The target is a YabP/YqfC family sporulation protein from Eubacteriales.

Target sequence, possibly a single domain of the protein: MKEKLPKIQLPRENNLAIYTPRIILQRNRQAIVEGCERILIYDENMIRLQAKKQEICFYGSGLSLQSFQAKSMIIAGTIDKIEYFG

Starting nanobody, numbered sequentially along the chain: QVQLVESGGGLVRPGGSLRLSCAASGSTDSIIQMGWYRQAPGKQRELVARISSYGYIKYADSVKGRFTISRDNAKNAVYLQMNSLKPEDTAVYYCNALSFDGTLYEYWGQGTQVTVSS

The two are predicted to dock like this:
């Protein structure tokens, strides 16, 4: 069964970068990540992303990354921990 | 749009050493990690080692302490130093690269045979 992704309308502000990086969790099974620029580590137990001044690391099992739109990413799997660096 | 060329395979006796090389060409700026997988006859392809452009390294448990992966950023090349080789290391070794440019792409080399036999 394909999961239905939430659609989120943000304010019309040109300052969406102020709200990034932004993570929307659907329980521990899916994260929608906005504002990330690069993938640093891609592993089924660890996905590490770069956003402007911060790195964000997802730990878990069965992790995979999908490109949903140019400005957002979806991490699927079992997410056990999220760490922010920087 | 990434081509991978492996070299360095061959026949070696148990306890011996080999060094595999893999050079990437084409659109290499988007490569986020490179590594080695292997497949023995009748078995599934398995991870041996991989290294991210960030420096994160992962090894299969069966090769830890014997194999060392490294990369040359200037040459877009990755190397696998294989020491203390055992007959169970006999397999075709494949270079692998993962790239991201808004979409994830996976690339494979054609493989190089490693045979460990007395």
């Amino acid at each position: 069964m394909k999961e239905k992704l939430p659609k989120i309308q943000l304010p019309r502000e040109n300052n969406l970068a102020i709200y990034t990086p932004r993570i929307i969790l659907q329980r521990n099974r899916q994260a929608i990540v906005e504002g990330c620029e690069r993938i640093l580590i891609y592993d089924e137990n660890m996905i590490r992303l770069q956003a402007k001044k911060q790195e964000i690391c997802f730990y878990g099992s069965g992790l995979s990354l999908q490109s949903f739109q140019a400005k957002s990413m979806i991490i699927a799997g079992t997410i056990d921990k999220i760490e922010y660096f920087g | 749009q990434v081509q991978l060329v492996e070299s360095g395979g061959g026949l070696v006796r148990p306890g011996g050493s080999l060094r595999l090389s893999c050079a990437a060409s084409g659109s290499t700026d988007s490569i986020i990690q490179m590594g080695w997988y292997r497949q023995a006859p009748g078995k599934q392809r398995e991870l041996v080692a991989r290294i991210s452009s960030y420096g994160y390294i992962k090894y299969a448990d069966s090769v830890k302490g014997r194999f060392t992966i490294s990369r040359d950023n200037a040459k877009n090349a990755v190397y696998l130093q294989m020491n203390s080789l055992k007959p169970e290391d006999t397999a075709v070794y494949y270079c692998n690269a993962l790239s991201f440019d808004g979409t994830l792409y996976e690339y494979w080399g054609q493989g190089t045979q490693v045979t460990v036999s007395s």

All structures here were computed, and every statement about binding is a prediction drawn from a modeled interface, not a measurement.

The first variant had threonine in place of Ser52 and phenylalanine in place of Tyr56, both in the nanobody's CDR2. Ser52 had grazed the target's Leu40 and Ile41, while Tyr56 had rested on its Ile41 and Met46. The pair was predicted to diminish binding sharply, and no reliable complex emerged. An added methyl group or a missing hydroxyl may have disturbed the fit, but the two could not be separated. The starting design remained the reference, the best design so far and the base for further mutations.

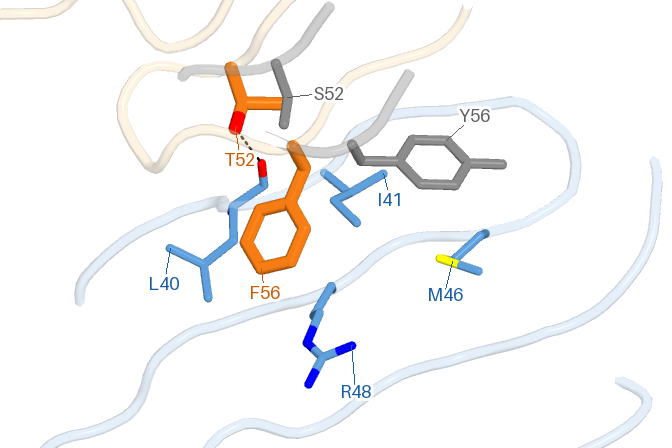
Phenylalanine in place of Tyr56 and threonine in place of Ser52, with old side chains in gray, new ones in orange, and the target's Leu40, Ile41, Met46 and Arg48 in blue. The close-ups each come from a single predicted structure, whose polar contacts are dashed; only those that persist from model to model count as bonds in the text.

Next came alanine in place of Arg50 in CDR2, with histidine in place of Phe100 and serine in place of Gly102 in CDR3. Arg50 had formed salt bridges with the target's Asp43 and Glu44, Phe100 had lain against its Ile39 and Met73, and Gly102 had no stable partner. This variant scored below the reference, and its placement was uncertain. Losing charge pairing while putting a more polar ring on a greasy surface may explain why.

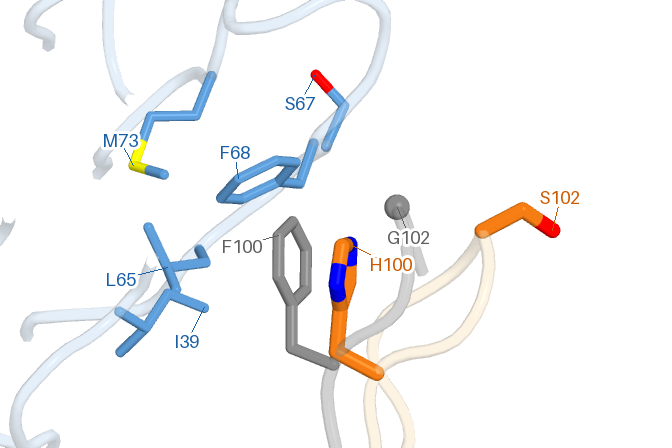
Histidine in place of Phe100 and serine in place of Gly102, with the target's Ile39, Leu65, Ser67, Phe68 and Met73.

Valine in place of both Tyr56 and Phe100 was combined with phenylalanine in place of CDR3's Leu104, which had touched the target's Tyr42 and Leu65. Computed binding went down steeply, with no dependable binding mode. The short valines probably could not cover the surfaces the rings had reached, at the target's Ile41 and Met46 on one side and Ile39 and Met73 on the other.

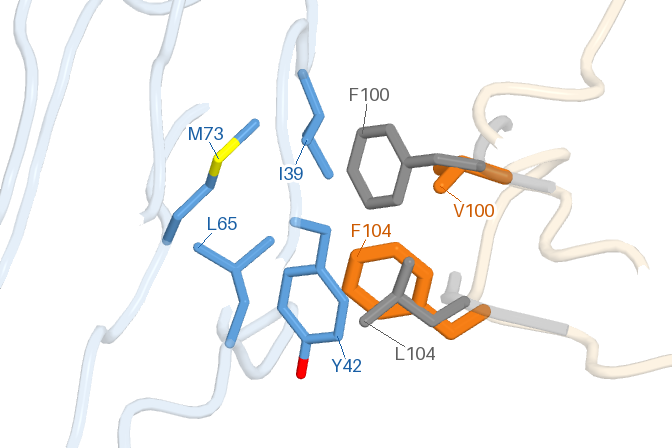
Phenylalanine in place of Leu104 and valine in place of Phe100, overlaid on the reference pose with the target's Ile39, Tyr42, Leu65 and Met73.

Another variant carried phenylalanine in place of Tyr54, serine in place of Tyr56 and tyrosine in place of Phe100. Tyr54, in CDR2, had contacted the target's Leu40, Ile41, Arg48 and Glu55, hydrogen bonding to the last. Predicted affinity decreased, and the nanobody shifted. Phe54 lay along target residues 39 to 42, Ser56 only skimmed the target, and Tyr100 hydrogen bonded to the backbone of the target's Cys36. Leu104 gained contacts too, but Arg50 lost both salt bridges, which may have outweighed the gains.

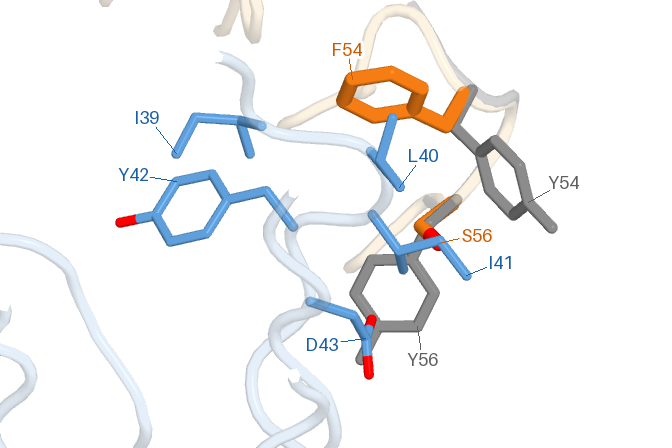
Phenylalanine in place of Tyr54 and serine in place of Tyr56, with the old binder overlaid on the new pose beside target residues Ile39 to Asp43.

Arginine in place of Gln33 was then paired with valine in place of Tyr54. Gln33, in CDR1, had hydrogen bonded to the backbone of the target's Tyr42. The combination was predicted to boost binding and became the reference. Arg33 kept that bond, while Val54 touched only the target's Leu40. Extra positive charge near the target's acidic Asp43 may have helped, although the contacts alone did not explain the gain. The large ring at 54 and its bond to the target's Glu55 were apparently dispensable.

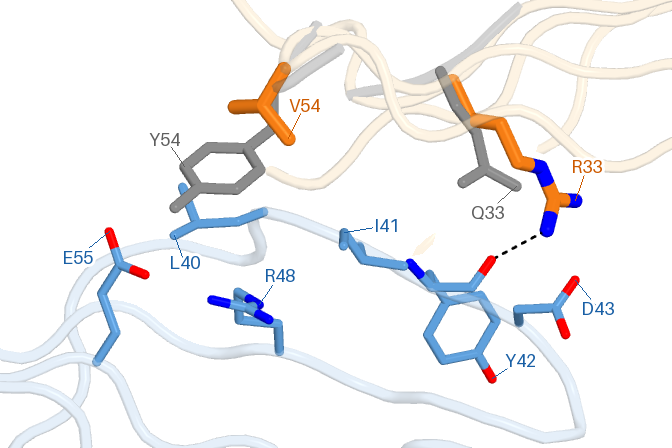
Valine in place of Tyr54 and arginine in place of Gln33, with the target's Leu40, Ile41, Tyr42, Asp43, Arg48 and Glu55.

Onto this reference went methionine in place of Ser52, tyrosine in place of Lys58 and leucine in place of Phe100. Lys58, in CDR2, had formed salt bridges with the target's Asp43 and Glu44, and Phe100 by now reached its Leu65 as well as Ile39 and Met73. The variant scored far below the reference. In a shifted pose, Met52 spread over target residues 39 to 42, Tyr58 found no lasting partner, Leu100 met only the target's Phe68, and Tyr56 left its Met46. The methionine's new contacts seemingly could not repay those losses.

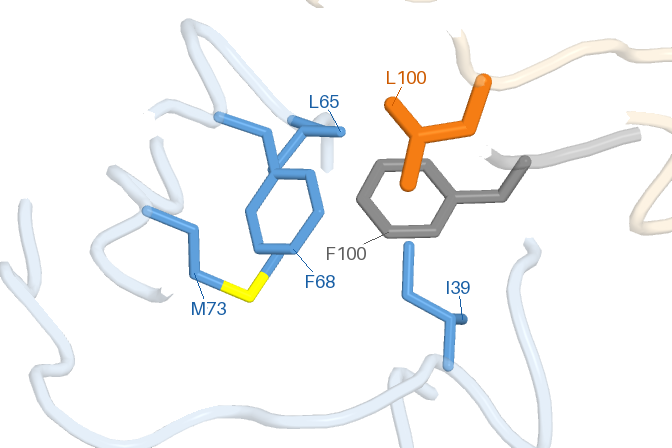
Leucine in place of Phe100, with the target's Ile39, Leu65, Phe68 and Met73.

Phenylalanine in place of Lys58 was tried with lysine in place of Gly102, whose backbone hydrogen bonded to the target's Ser67 in this reference. The mutations were predicted to be damaging. Phe58 made no stable contact, and Lys102 merely brushed the target's Phe68. Arg33 gained a salt bridge to the target's Asp43, but this probably did not make up for the two bridges lost at 58 and the backbone bond lost at 102.

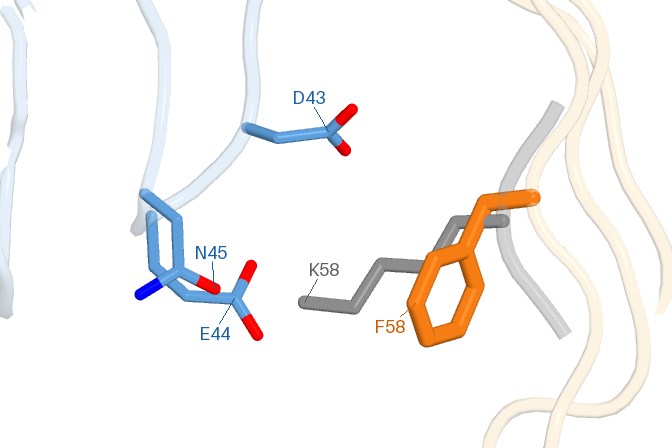
Phenylalanine in place of Lys58, with the target's Asp43, Glu44 and Asn45.

The next variant had lysine in place of Arg50, leucine in place of Tyr56 and aspartate in place of Gly102. The old residues had engaged, respectively, the target's Asp43 and Glu44, its Ile41 and Met46, and its Ser67. Predicted affinity decreased greatly, and the nanobody could not be placed with confidence. Keeping a positive charge at 50 and a hydrophobic group at 56 was not enough in this combination, perhaps because shape and reach mattered too.

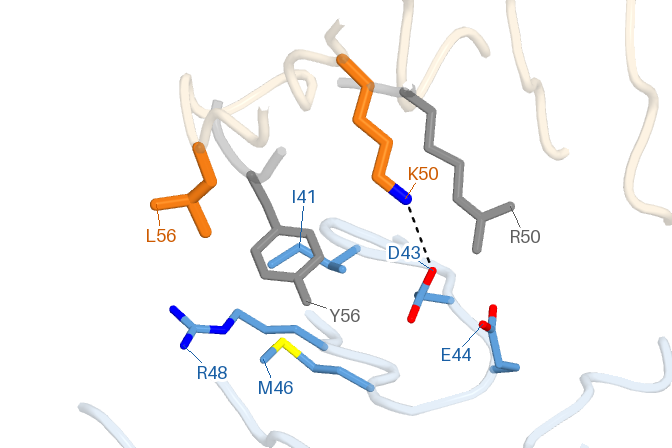
Leucine in place of Tyr56 and lysine in place of Arg50, with the target's Ile41, Asp43, Glu44, Met46 and Arg48.

Within CDR3, valine in place of Leu98 accompanied threonine in place of Phe100 and tyrosine in place of Leu104. Both leucines had leaned on the target's Tyr42, and Leu104 shared its Leu65 with Phe100. The set was predicted to be severely damaging and gave no trustworthy complex. Shrinking two side chains and enlarging a third likely spoiled the shape of the loop's hydrophobic face.

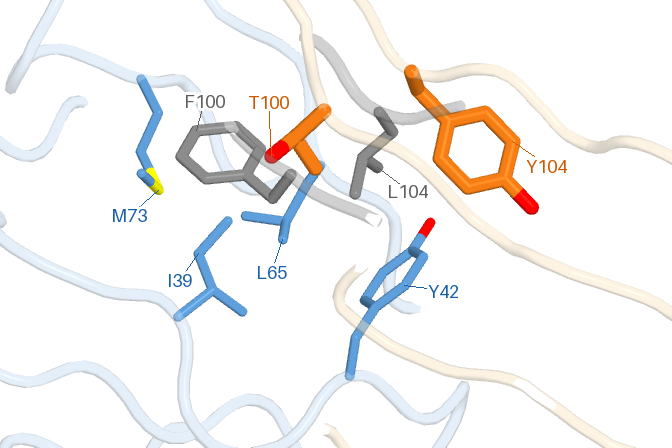
Tyrosine in place of Leu104 and threonine in place of Phe100, with the target's Ile39, Tyr42, Leu65 and Met73.

Serine in place of Arg50, phenylalanine in place of Ser52 and methionine in place of Phe100 followed. These positions had faced the target's acidic pair, its Leu40 and Ile41, and its patch around Met73. Computed binding fell a long way, leaving the pose unresolved. Serine could not form salt bridges, a ring at 52 may have crowded the target's strand, and flexible methionine may have been a poor substitute for a flat ring.

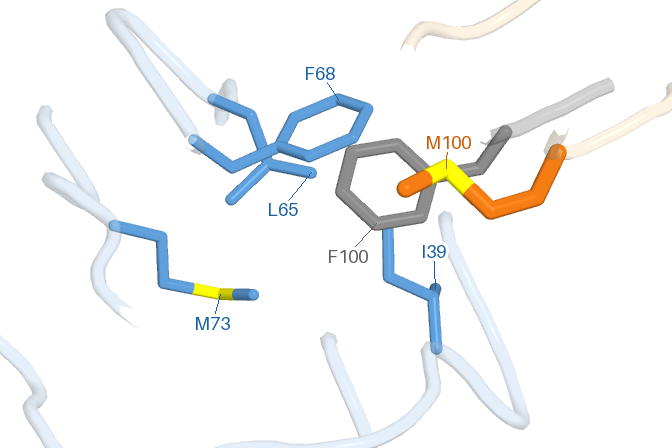
Methionine in place of Phe100, with the target's Ile39, Leu65, Phe68 and Met73.

A further variant used glycine in place of Ser52, threonine in place of Tyr56 and valine in place of Phe100. The serine had only glanced against the target, whereas both rings had covered hydrophobic residues. It scored well below the reference, with no credible docking arrangement. Since all three side chains shrank, lost packing was a plausible cause.

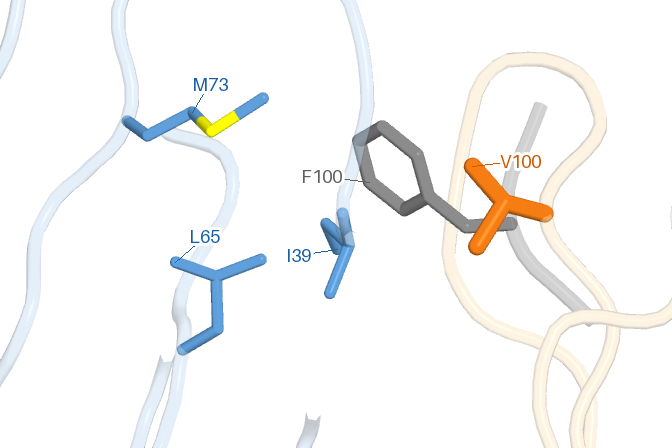
Valine in place of Phe100, overlaid on the reference pose with the target's Ile39, Leu65 and Met73.

Aspartate in place of Arg50 was combined with arginine in place of Phe100 and tyrosine in place of Leu104. Arg50 had paired with the target's Asp43 and Glu44, and the other two had met at its Leu65. These mutations were predicted to diminish binding heavily, and no convincing complex formed. The aspartate would be expected to repel the target's acids, while the arginine brought charge to a nonpolar patch.

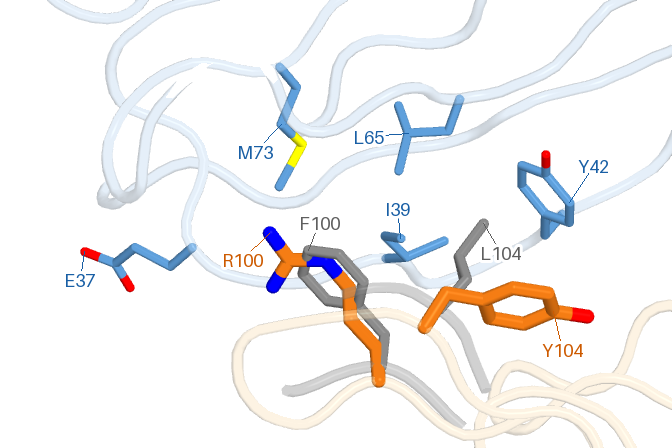
Tyrosine in place of Leu104 and arginine in place of Phe100, overlaid on the reference pose with the target's Glu37, Ile39, Tyr42, Leu65 and Met73.

Then came isoleucine in place of Tyr56, tryptophan in place of Phe100 and alanine in place of Leu104, all at positions that had made hydrophobic contacts, including those to the target's Met46, Met73 and Tyr42. Predicted affinity dropped markedly, and the model settled on no reliable pose. All three replacements were largely nonpolar, which suggested that these surfaces needed particular shapes as well as greasiness.

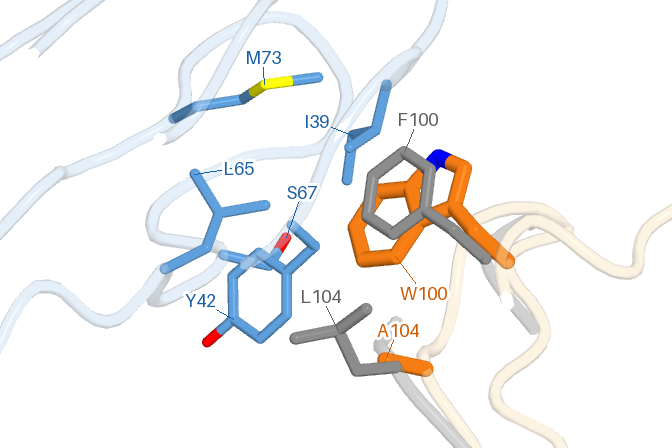
Tryptophan in place of Phe100 and alanine in place of Leu104, overlaid on the reference pose with the target's Ile39, Tyr42, Leu65, Ser67 and Met73.

Valine in place of Ile32, isoleucine in place of Val54 and valine in place of Tyr56 made up the next variant. Ile32, in CDR1, had sat against the target's Ile39, and Val54 against its Leu40. Computed binding went down substantially. Val32 kept its partner and Ile54 added the target's Ile41, but Val56 no longer reached its Met46. A salt bridge to the target's Asp43 also passed from Lys58 to Arg33. Losing the ring at 56 was a plausible, though unisolated, cause.

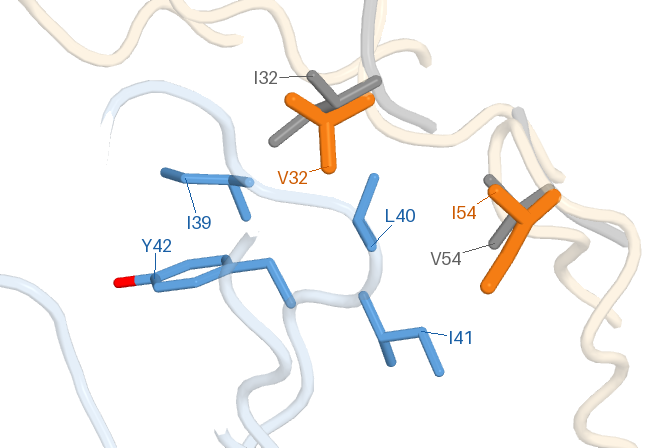
Valine in place of Ile32 and isoleucine in place of Val54, with the target's Ile39, Leu40, Ile41 and Tyr42.

Glycine in place of Ser53 was joined by leucine in place of both Lys58 and Phe100. Ser53, in CDR2, had lightly touched the target's Leu40, while the other two had engaged its acidic pair and its hydrophobic patch. The variant scored far below the reference. Gly53 still grazed the target's Leu40, but Leu58 offered no salt bridges, and Leu100 met the target's Ile39 and Phe68 while missing Leu65 and Met73. Both leucines probably contributed to the decline.

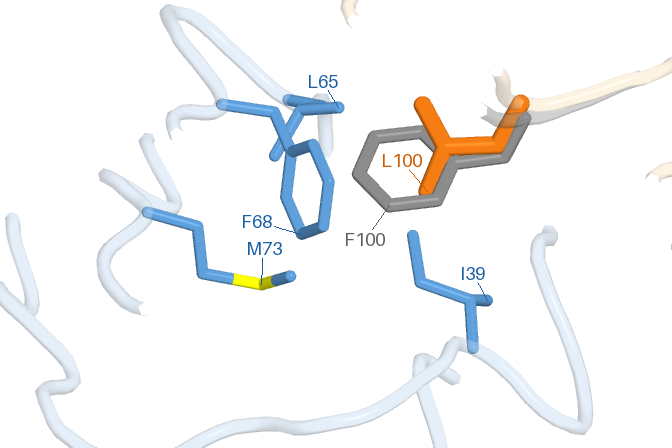
Leucine in place of Phe100, with the target's Ile39, Leu65, Phe68 and Met73.

Within CDR2, tyrosine in place of Arg50 came with threonine in place of Ser53 and arginine in place of Lys58. Both Arg50 and Lys58 had formed salt bridges with the target's Asp43 and Glu44, and Ser53 had skimmed its Leu40. The set was predicted to be advantageous and became the reference. Tyr50 lay against the target's Asp43 and hydrogen bonded to it, and Tyr56 gained a hydrogen bond to the same residue. Arg58 kept both salt bridges and also bonded to the target's Asn45, while Thr53 had no stable contact. One arginine and two tyrosine hydroxyls may have suited this acidic site better than two neighboring positive charges.

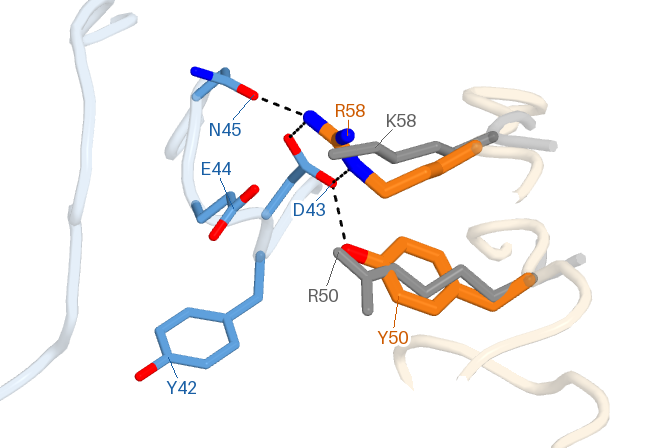
Arginine in place of Lys58 and tyrosine in place of Arg50, with the target's Tyr42, Asp43, Glu44 and Asn45.

The following variant had asparagine in place of Ser30 in CDR1, with threonine in place of Tyr105 and aspartate in place of Glu106 in CDR3. None of the old residues had made lasting contact with the target. Predicted affinity increased, and all three mutations were carried into the reference. The new residues made no lasting contact either, so the interface offered no direct explanation, though an effect on loop conformation was possible.

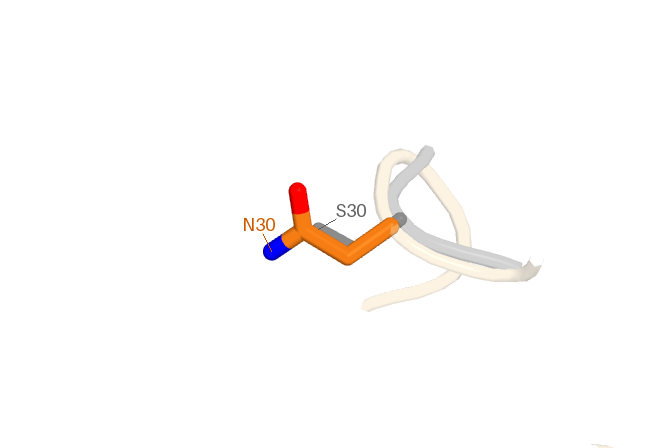
Asparagine in place of Ser30, with no target residue near enough to be drawn.

Threonine in place of Ile32 was tested with tyrosine in place of both Arg58 and Phe100. Ile32 had touched the target's Ile39, Arg58 had held its Asp43, Glu44 and Asn45, and Phe100 now covered its Ile39, Leu65, Phe68 and Met73. Computed binding went down sharply, with no dependable pose. Removing the charge at 58 while bringing two hydroxyls toward a hydrophobic surface likely weakened both regions.

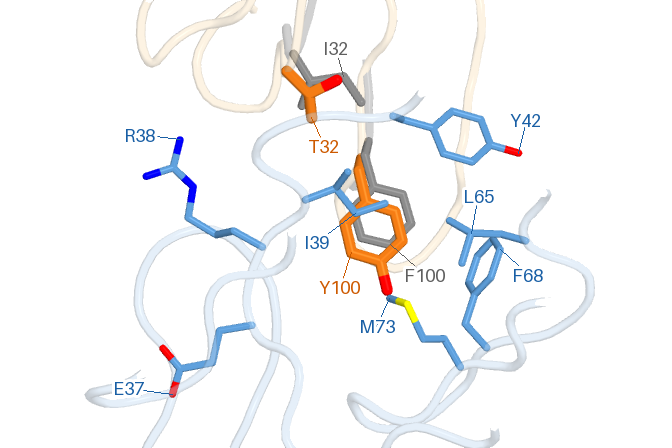
Tyrosine in place of Phe100 and threonine in place of Ile32, with the target's Glu37, Arg38, Ile39, Tyr42, Leu65, Phe68 and Met73.

Serine in place of Ile32, tyrosine in place of Phe100 and phenylalanine in place of Leu104 altered three residues that had packed around the target's Ile39, Tyr42 and Leu65. The variant was predicted to be highly damaging, and its placement was again uncertain. Arg58 was intact this time, suggesting that disturbing the hydrophobic contacts could be costly by itself.

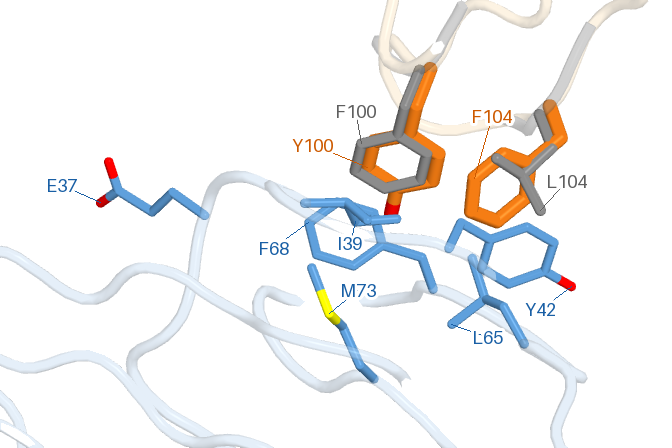
Tyrosine in place of Phe100 and phenylalanine in place of Leu104, overlaid on the reference pose with the target's Glu37, Ile39, Tyr42, Leu65, Phe68 and Met73.

The best design overall carried Asn30, Arg33, Tyr50, Thr53, Val54, Arg58, Thr105 and Asp106. Its predicted binding was far above that of the starting nanobody, and its interface was modeled with confidence.

Final sequence: QVQLVESGGGLVRPGGSLRLSCAASGSTDNIIRMGWYRQAPGKQRELVAYISTVGYIRYADSVKGRFTISRDNAKNAVYLQMNSLKPEDTAVYYCNALSFDGTLTDYWGQGTQVTVSS

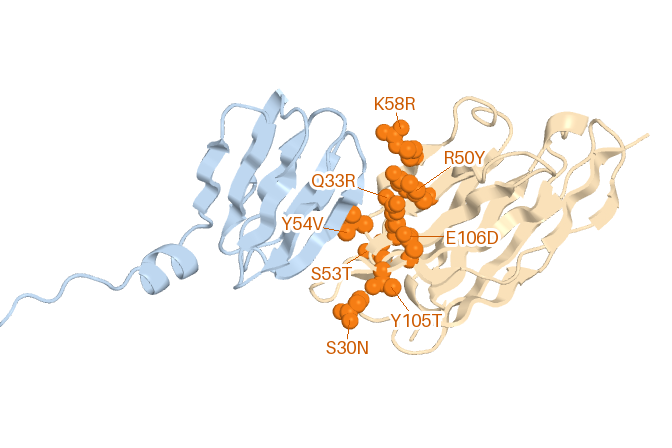
The whole final complex, with the target in pale blue, the nanobody in pale orange and side chains that differ from the start as orange spheres.

The predictions favored a binder that fitted the target's hydrophobic strands closely and met the neighboring acids with positive charge and hydrogen bond donors. On the hydrophobic side, that meant phenylalanine at 100 over the target's Ile39, Leu65, Phe68 and Met73, leucines at 98 and 104 against its Tyr42, and isoleucine at 32 on its Ile39. Valine sufficed at 54, beside the target's Leu40 and Ile41.

On the polar side, the predictions favored arginine at 58 for the target's Asp43, Glu44 and Asn45, arginine at 33 for its Tyr42 backbone, and tyrosines at 50 and 56 bonding to its Asp43, with Tyr56 also covering its Ile41 and Met46.

They argued against an uncharged residue at 58, a small or acidic one at 50, and replacing Ser52 or Gly102. Every variant that changed Tyr56, Phe100 or Leu104 also scored below its reference, even when the substitution looked conservative. Because mutations always came in groups, these preferences were inferred from recurring patterns, and no single residue's contribution was isolated.